Redesigning a minibinder against a DUF4884 domain-containing protein

The target was a DUF4884 domain-containing protein from Gammaproteobacteria: MKNSLFYCLTLVLLIGCQPFEKDGYIFIKNQTDYPITDLKVTYISAQKTYSLGTLYPYSEYKYAINYERHNEDSIIFSYLDKNHKEINQEVATYAAKYDRKSYEIVIQ

The starting design was a minibinder of 75 residues: NDDNDEPTVTQEAARFDPDEGRLEVYIRMRKGGDITKLTYRFRARPSERDNPAALFARHQPLIEALMAELKAGLQ

Structure prediction before any mutation:
Amino acid sequence: MKNSLFYCLTLVLLIGCQPFEKDGYIFIKNQTDYPITDLKVTYISAQKTYSLGTLYPYSEYKYAINYERHNEDSIIFSYLDKNHKEINQEVATYAAKYDRKSYEIVIQ
Amino acid sequence: NDDNDEPTVTQEAARFDPDEGRLEVYIRMRKGGDITKLTYRFRARPSERDNPAALFARHQPLIEALMAELKAGLQ
Repeated sequence: MKNSLFYCLTLVLLIGCQPFEKDGYIFIKNQTDYPITDLKVTYISAQKTYSLGTLYPYSEYKYAINYERHNEDSIIFSYLDKNHKEINQEVATYAAKYDRKSYEIVIQ
Repeated sequence: NDDNDEPTVTQEAARFDPDEGRLEVYIRMRKGGDITKLTYRFRARPSERDNPAALFARHQPLIEALMAELKAGLQ
């Protein structure tokens, strides 16, 4: 049948996107004149690491913390500096979904 | 190779904020059921505030290189 009508009456509004009461982010700002490389975010209890690549000079990332998948955890950020040495920073001792805090990392 | 396990990195959008003077690139990364959302922000030159096409063109090679790096990191 060439003239089959197919339509979807359902809107995203009917499904009801669960509003996150507030989103939490990690803002990562490179305030140096060199690229920082091998950026990673690690959720400690989950043993989950996400690679974020290279952050170019005077650029920044806004990384969305996945509080839906990681209800509560500690978060570590790592990168390689200009001498290719690994730097580790604790971003959050305790990051929890009910709190949805945001964090900032400034590299200089 | 099995394509249903292939990680993806996509540029969902890019926009220029003239008041902030920034190019913002919205990146979605997916591996299996894990979704990562990442916004990358570049500073614009003053001369680029009225010429977003030039701003995008100047950054496109950097964005492509970054997305390839991000995909490699998902393997």

The site lay along a target strand, where Glu60, Lys62 and Ala64 formed backbone hydrogen bonds with the binder's third strand. Beside this pairing the target offered a hydrophobic patch of Leu52, Tyr61 and Tyr63, with the positively charged Lys48 and Arg69 at one end. The binder's helix rested against the target stretch from Leu52 to Tyr56. All structures and binding changes were computed, and none was confirmed by experiment.

Benchmarked against the starting design, which served as the current lead, the R41S mutant ranked lower for predicted binding. Arg41, in the binder's third strand, had lain against target Glu60 and formed a salt bridge with it. Serine, short and uncharged, kept only the backbone hydrogen bond, and the binder shifted. New contacts elsewhere, including a salt bridge to target Lys62, apparently did not compensate.

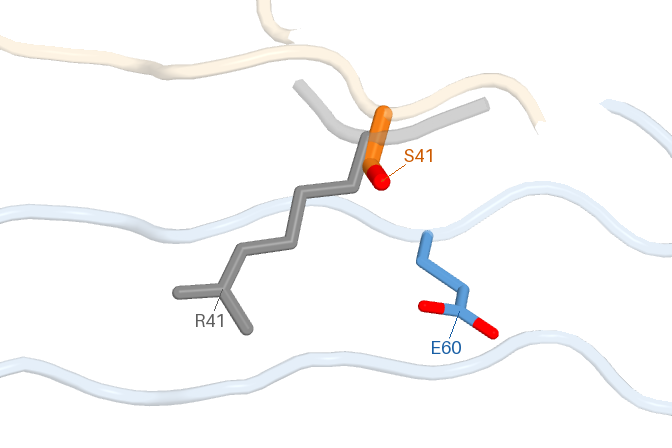
R41S near target Glu60, with the old binder overlaid on the new pose, the old side chain gray, the new one orange and the target blue. Each close-up shows one of several predicted models, with close polar atoms joined by dashes; the text goes by what most predictions agree on, which may be fewer bonds.

In summary, L38A was predicted to be a neutral change. Leu38 reached from the binder's third strand to target Leu52, Tyr61 and Tyr63, whereas alanine reached only Tyr61. Gains elsewhere, such as binder Phe42 meeting target Tyr56, may have offset the loss. Leucine was retained.

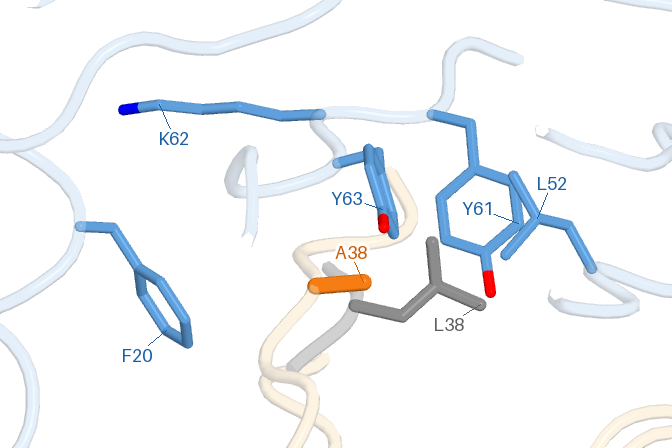
L38A with target Leu52, Tyr61 and Tyr63.

The computed change in binding for E69K was a large decrease. Glu69, on the binder's helix, had touched target Gly53 and hydrogen-bonded to the backbone and side chain of Thr54. The mutant could not be placed reliably on the target, perhaps because lysine reverses the charge and cannot accept hydrogen bonds as glutamate does.

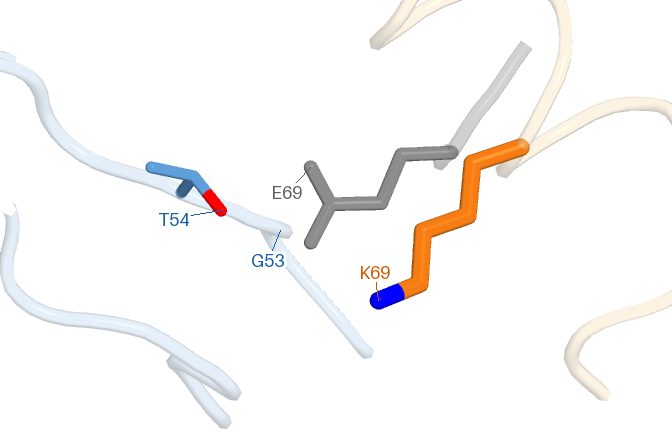
E69K overlaid on the earlier pose, with target Gly53 and Thr54.

If tested, L38K was expected to fall far behind the current lead. Again no dependable arrangement of the complex emerged. Since alanine had been tolerated here, the likely problem was the cost of burying a charge among target Leu52, Tyr61 and Tyr63, more than the loss of leucine itself.

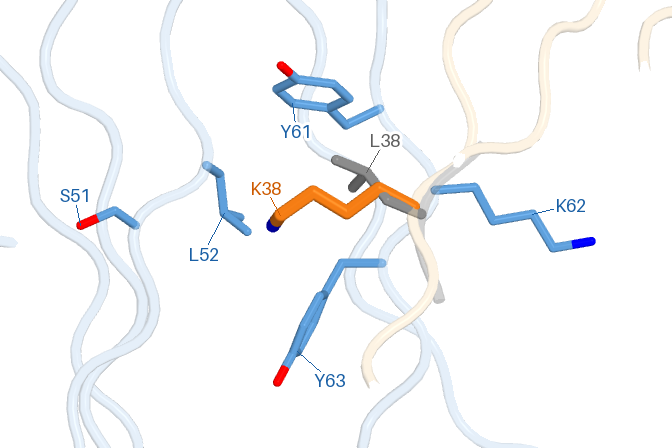
L38K overlaid on the earlier pose, with target Leu52, Tyr61 and Tyr63.

Versus the current lead, G73A was predicted to bind better. Glycine and alanine at this helix position both merely grazed target Ser51, so the contacts did not explain the gain. Alanine favors helices more than glycine does and may have steadied the segment carrying binder Glu69 and Leu70. This mutant became the current lead.

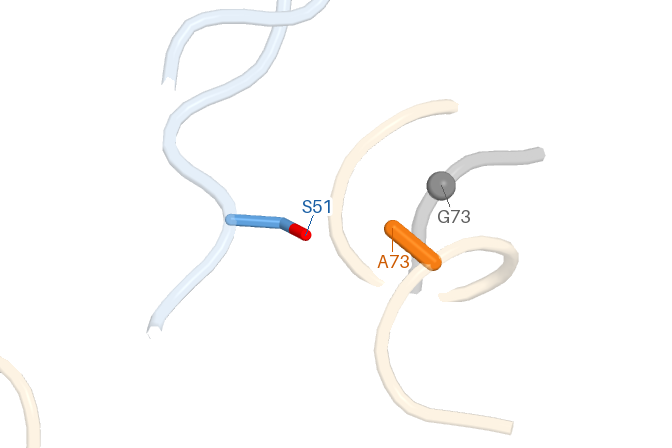
G73A beside target Ser51.

Set against the new lead, the L62S mutant ranked about equally for predicted binding and was not kept. Serine rested against target Tyr56 as leucine had, suggesting that this helix position did not need a large hydrophobic side chain.

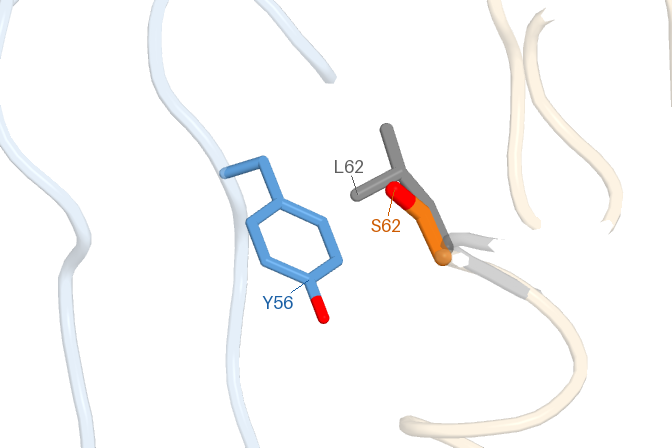
L62S beside target Tyr56.

R15L amounted to a neutral change in the predictions. Arg15, on the binder's first strand, had no consistent target partner, and leucine only brushed target Leu13 and Ile15, probably too lightly to matter. Arginine stayed.

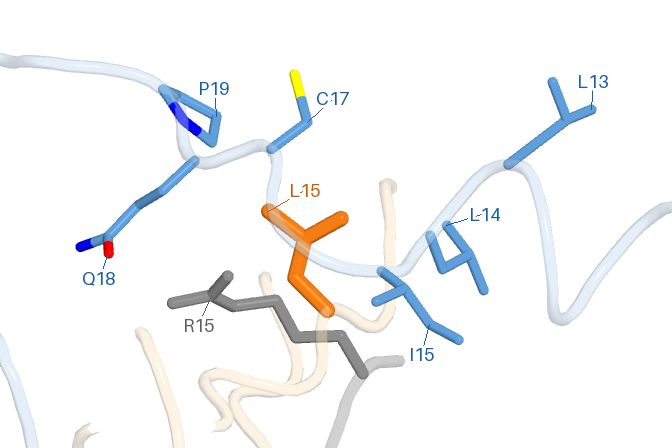
R15L with target Leu13, Ile15 and their neighbors.

For E69S, the modelled change in binding was a decrease. Serine kept a hydrogen bond to the backbone of target Thr54 but lost the bond to its side chain and the contact with Gly53. It was probably too short to span the gap from the helix as glutamate had.

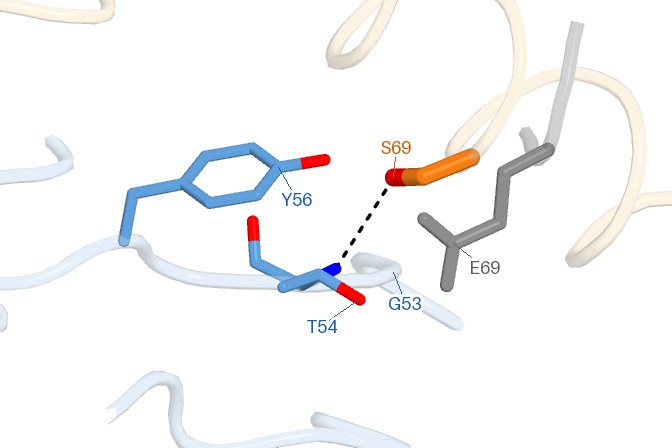
E69S with target Gly53, Thr54 and Tyr56.

In a test, Y40R was expected to trail the current lead. Tyr40, in the binder's third strand, had nestled among target Leu55, Tyr56, Ser59 and Tyr61 and hydrogen-bonded to the Tyr56 backbone. Arginine retained the Tyr61 contact and bonded to Ser59, but the binder moved and its helix lost contacts with target Gly53 and Tyr56. A long, charged side chain seemed ill suited to this largely nonpolar niche.

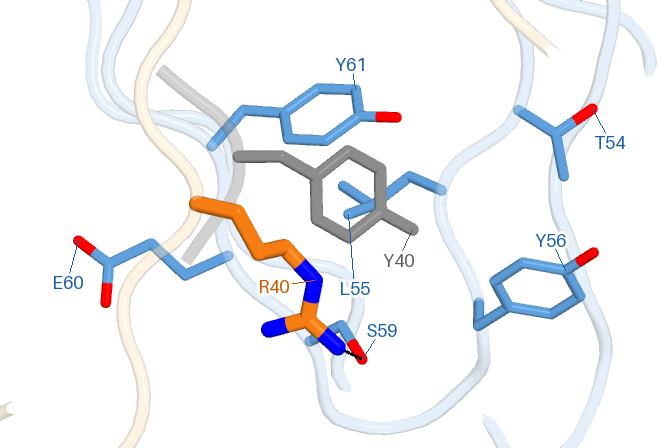
Y40R with target Leu55, Tyr56, Ser59 and Tyr61.

Relative to the current lead, D34W was predicted to bind far worse. Asp34, at the start of the binder's third strand, had formed salt bridges with target Lys48 and Arg69 and a hydrogen bond with Tyr50. Tryptophan lay against these residues and Asn66 but made none of those polar interactions, and binder Leu38 parted from target Leu52. Added surface was apparently no substitute for a complementary charge.

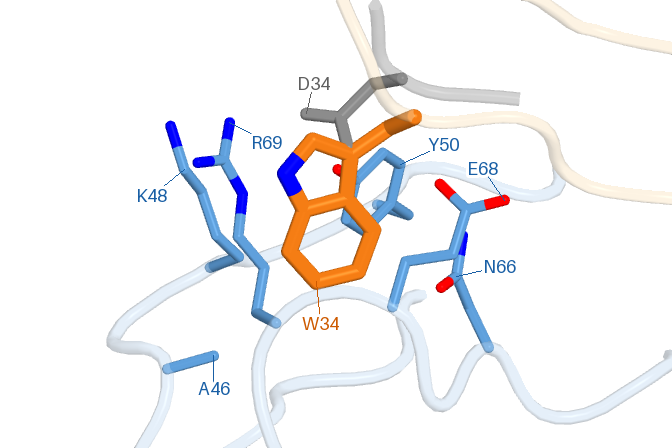
D34W with target Lys48, Tyr50, Asn66 and Arg69.

Benchmarked against the current lead, the E69N mutant ranked lower for computed binding. Asparagine preserved the hydrogen bonds to target Thr54 but no longer touched Gly53, and contacts with target Tyr56 and Arg69 were lost elsewhere. Hydrogen bonding alone thus seemed insufficient, and glutamate's length or charge probably mattered too.

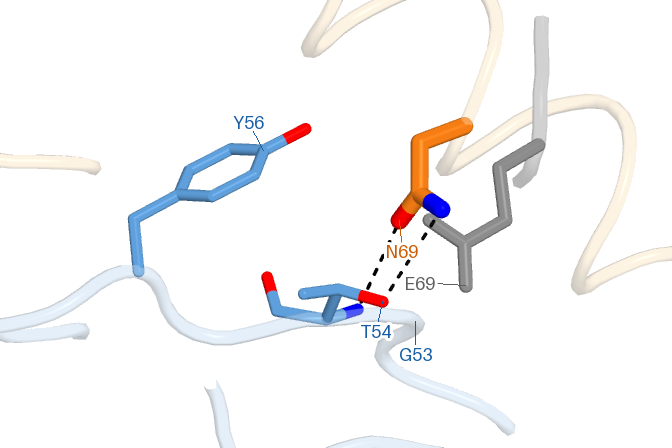
E69N with target Gly53, Thr54 and Tyr56.

Overall, T39W was modelled as a neutral change. Thr39, in the binder's third strand, paired with target Lys62 through its backbone. Tryptophan kept that bond and spread over target Tyr25, Lys62 and Ala64, but the broader contact brought no predicted benefit and the replacement was set aside.

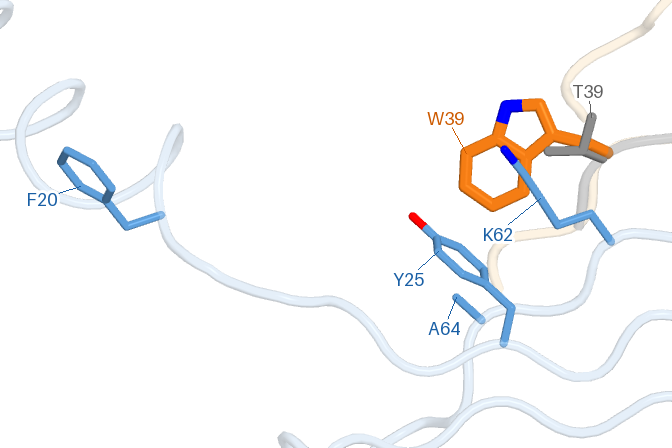
T39W with target Tyr25, Lys62 and Ala64.

The predicted effect of T39H on binding was a decrease. Histidine also kept the backbone bond and leaned on target Lys62. With no contact lost, and the larger tryptophan tolerated, the contacts offered no explanation.

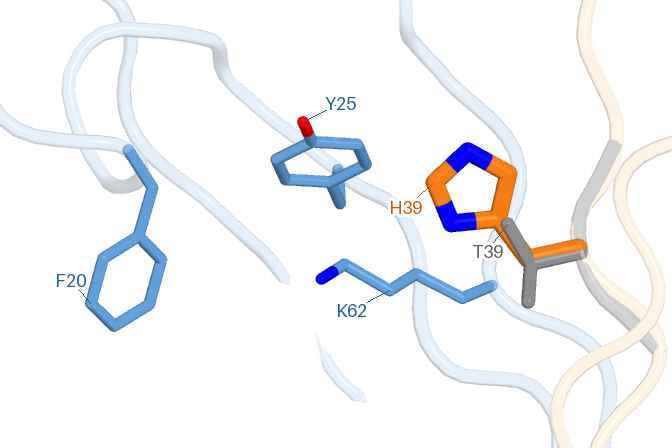
T39H with target Phe20, Tyr25 and Lys62.

If tested, Y26W was expected to come out about level with the current lead. Neither aromatic side chain engaged the target consistently from this position on the binder's second strand, and tyrosine was left in place.

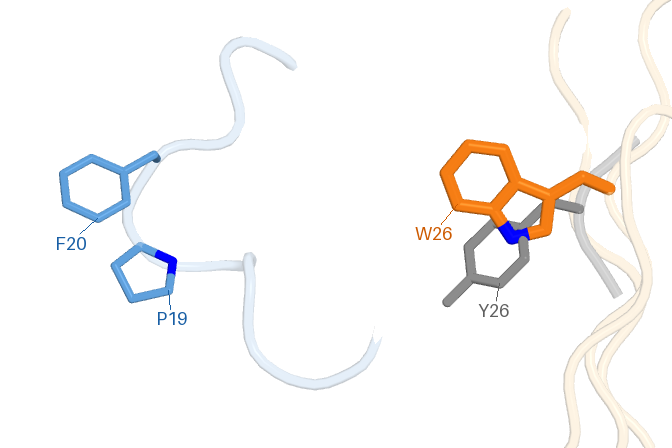
Y26W with target Pro19 and Phe20.

Versus the current lead, A73R was predicted to bind worse. Arginine skimmed target Ser51, as alanine had, and also Gly53, but the binder settled differently. Binder Tyr40 lost its contact with target Leu55 and its hydrogen bond to Tyr56, while binder Arg15 approached the likewise positive target Lys62. Bulk or charge at this end of the helix may have displaced the interface.

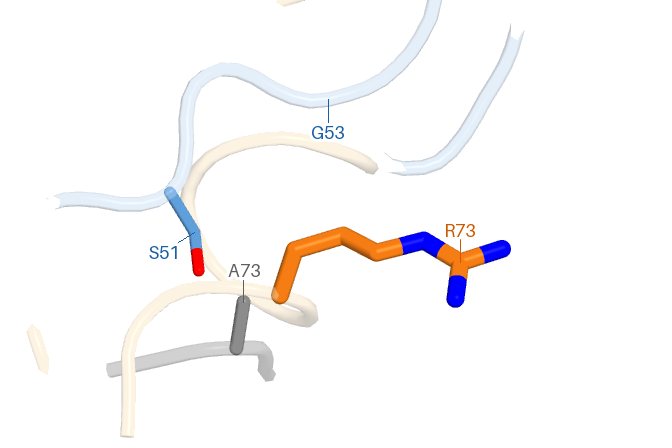
A73R with target Ser51 and Gly53.

The computed verdict on I35V was a neutral change. This third-strand residue bonded to target Asn66 through its backbone both before and after, which probably explained why removing a methyl group mattered little. Isoleucine was retained.

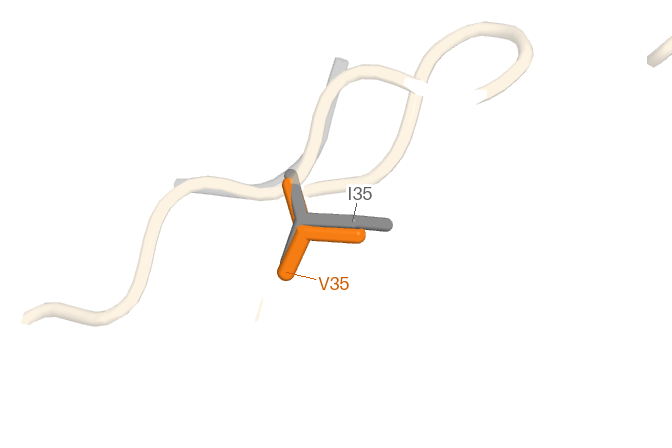
I35V, with no target residue near enough to be drawn.

For Y40P, the predicted change in binding was an increase. Of the tyrosine's contacts, proline kept only that with target Tyr61, while binder Leu62 gained a backbone hydrogen bond to target Tyr56. These changes did not fully explain the result. Unlike arginine, proline is compact and uncharged, and it may have stiffened the strand or let the helix settle against the target. The replacement joined G73A in the current lead.

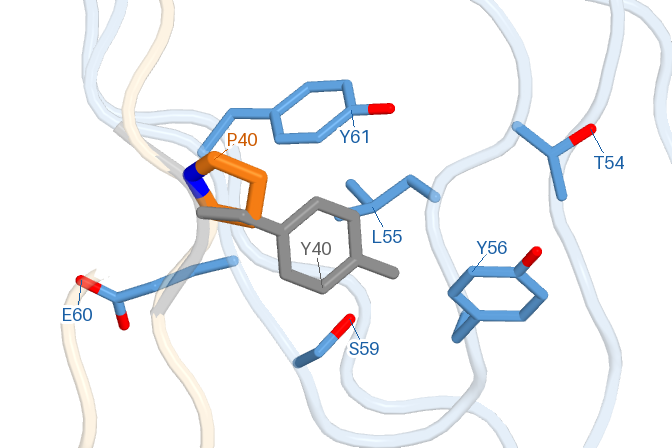
Y40P with target Leu55, Tyr56, Ser59 and Tyr61.

Put to a test, R22M was expected to roughly match the current lead. Arg22, on the binder's second strand, formed a salt bridge with target Glu60, whereas methionine simply rested against it. The bridge may have been dispensable because binder Arg41 also paired with that glutamate. The replacement was not adopted.

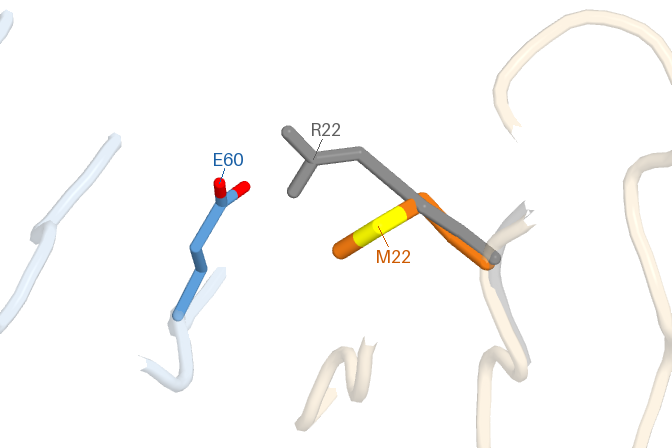
R22M beside target Glu60.

The best design carried G73A and Y40P and was predicted to bind far better than the starting design: NDDNDEPTVTQEAARFDPDEGRLEVYIRMRKGGDITKLTPRFRARPSERDNPAALFARHQPLIEALMAELKAALQ

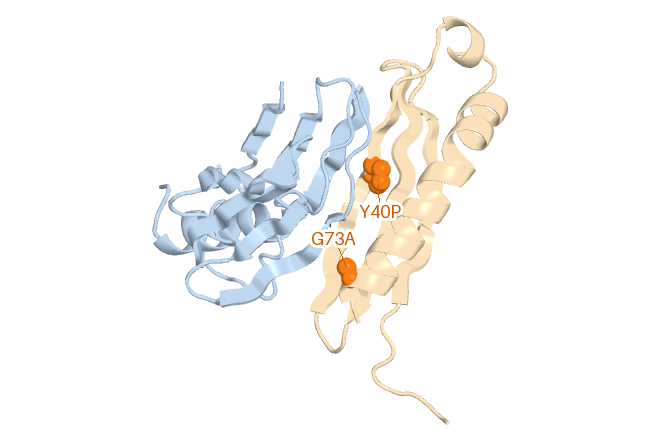
The final complex, with the target pale blue, the binder pale orange and the side chains changed by G73A and Y40P as orange spheres.

Against this target, the predictions favored a binder strand paired with target Glu60, Lys62 and Ala64 and held by complementary charges at both ends: binder Asp34 facing target Lys48 and Arg69, and binder Arg41 facing target Glu60. Between them, the hydrophobic patch suited nonpolar binder residues, with leucine or alanine at position 38 and proline ahead of tyrosine at 40. On the helix, the predictions favored glutamate at 69, reaching target Gly53 and Thr54, and a small, helix-forming alanine at 73.

Binder positions 15, 22, 26, 35 and 62 tolerated the replacement tried at each, while 39 accepted tryptophan but not histidine. The predictions argued against positive charge at 38, 40, 69 or 73, against shortening Glu69, and against giving up the salt bridges of Asp34 or Arg41.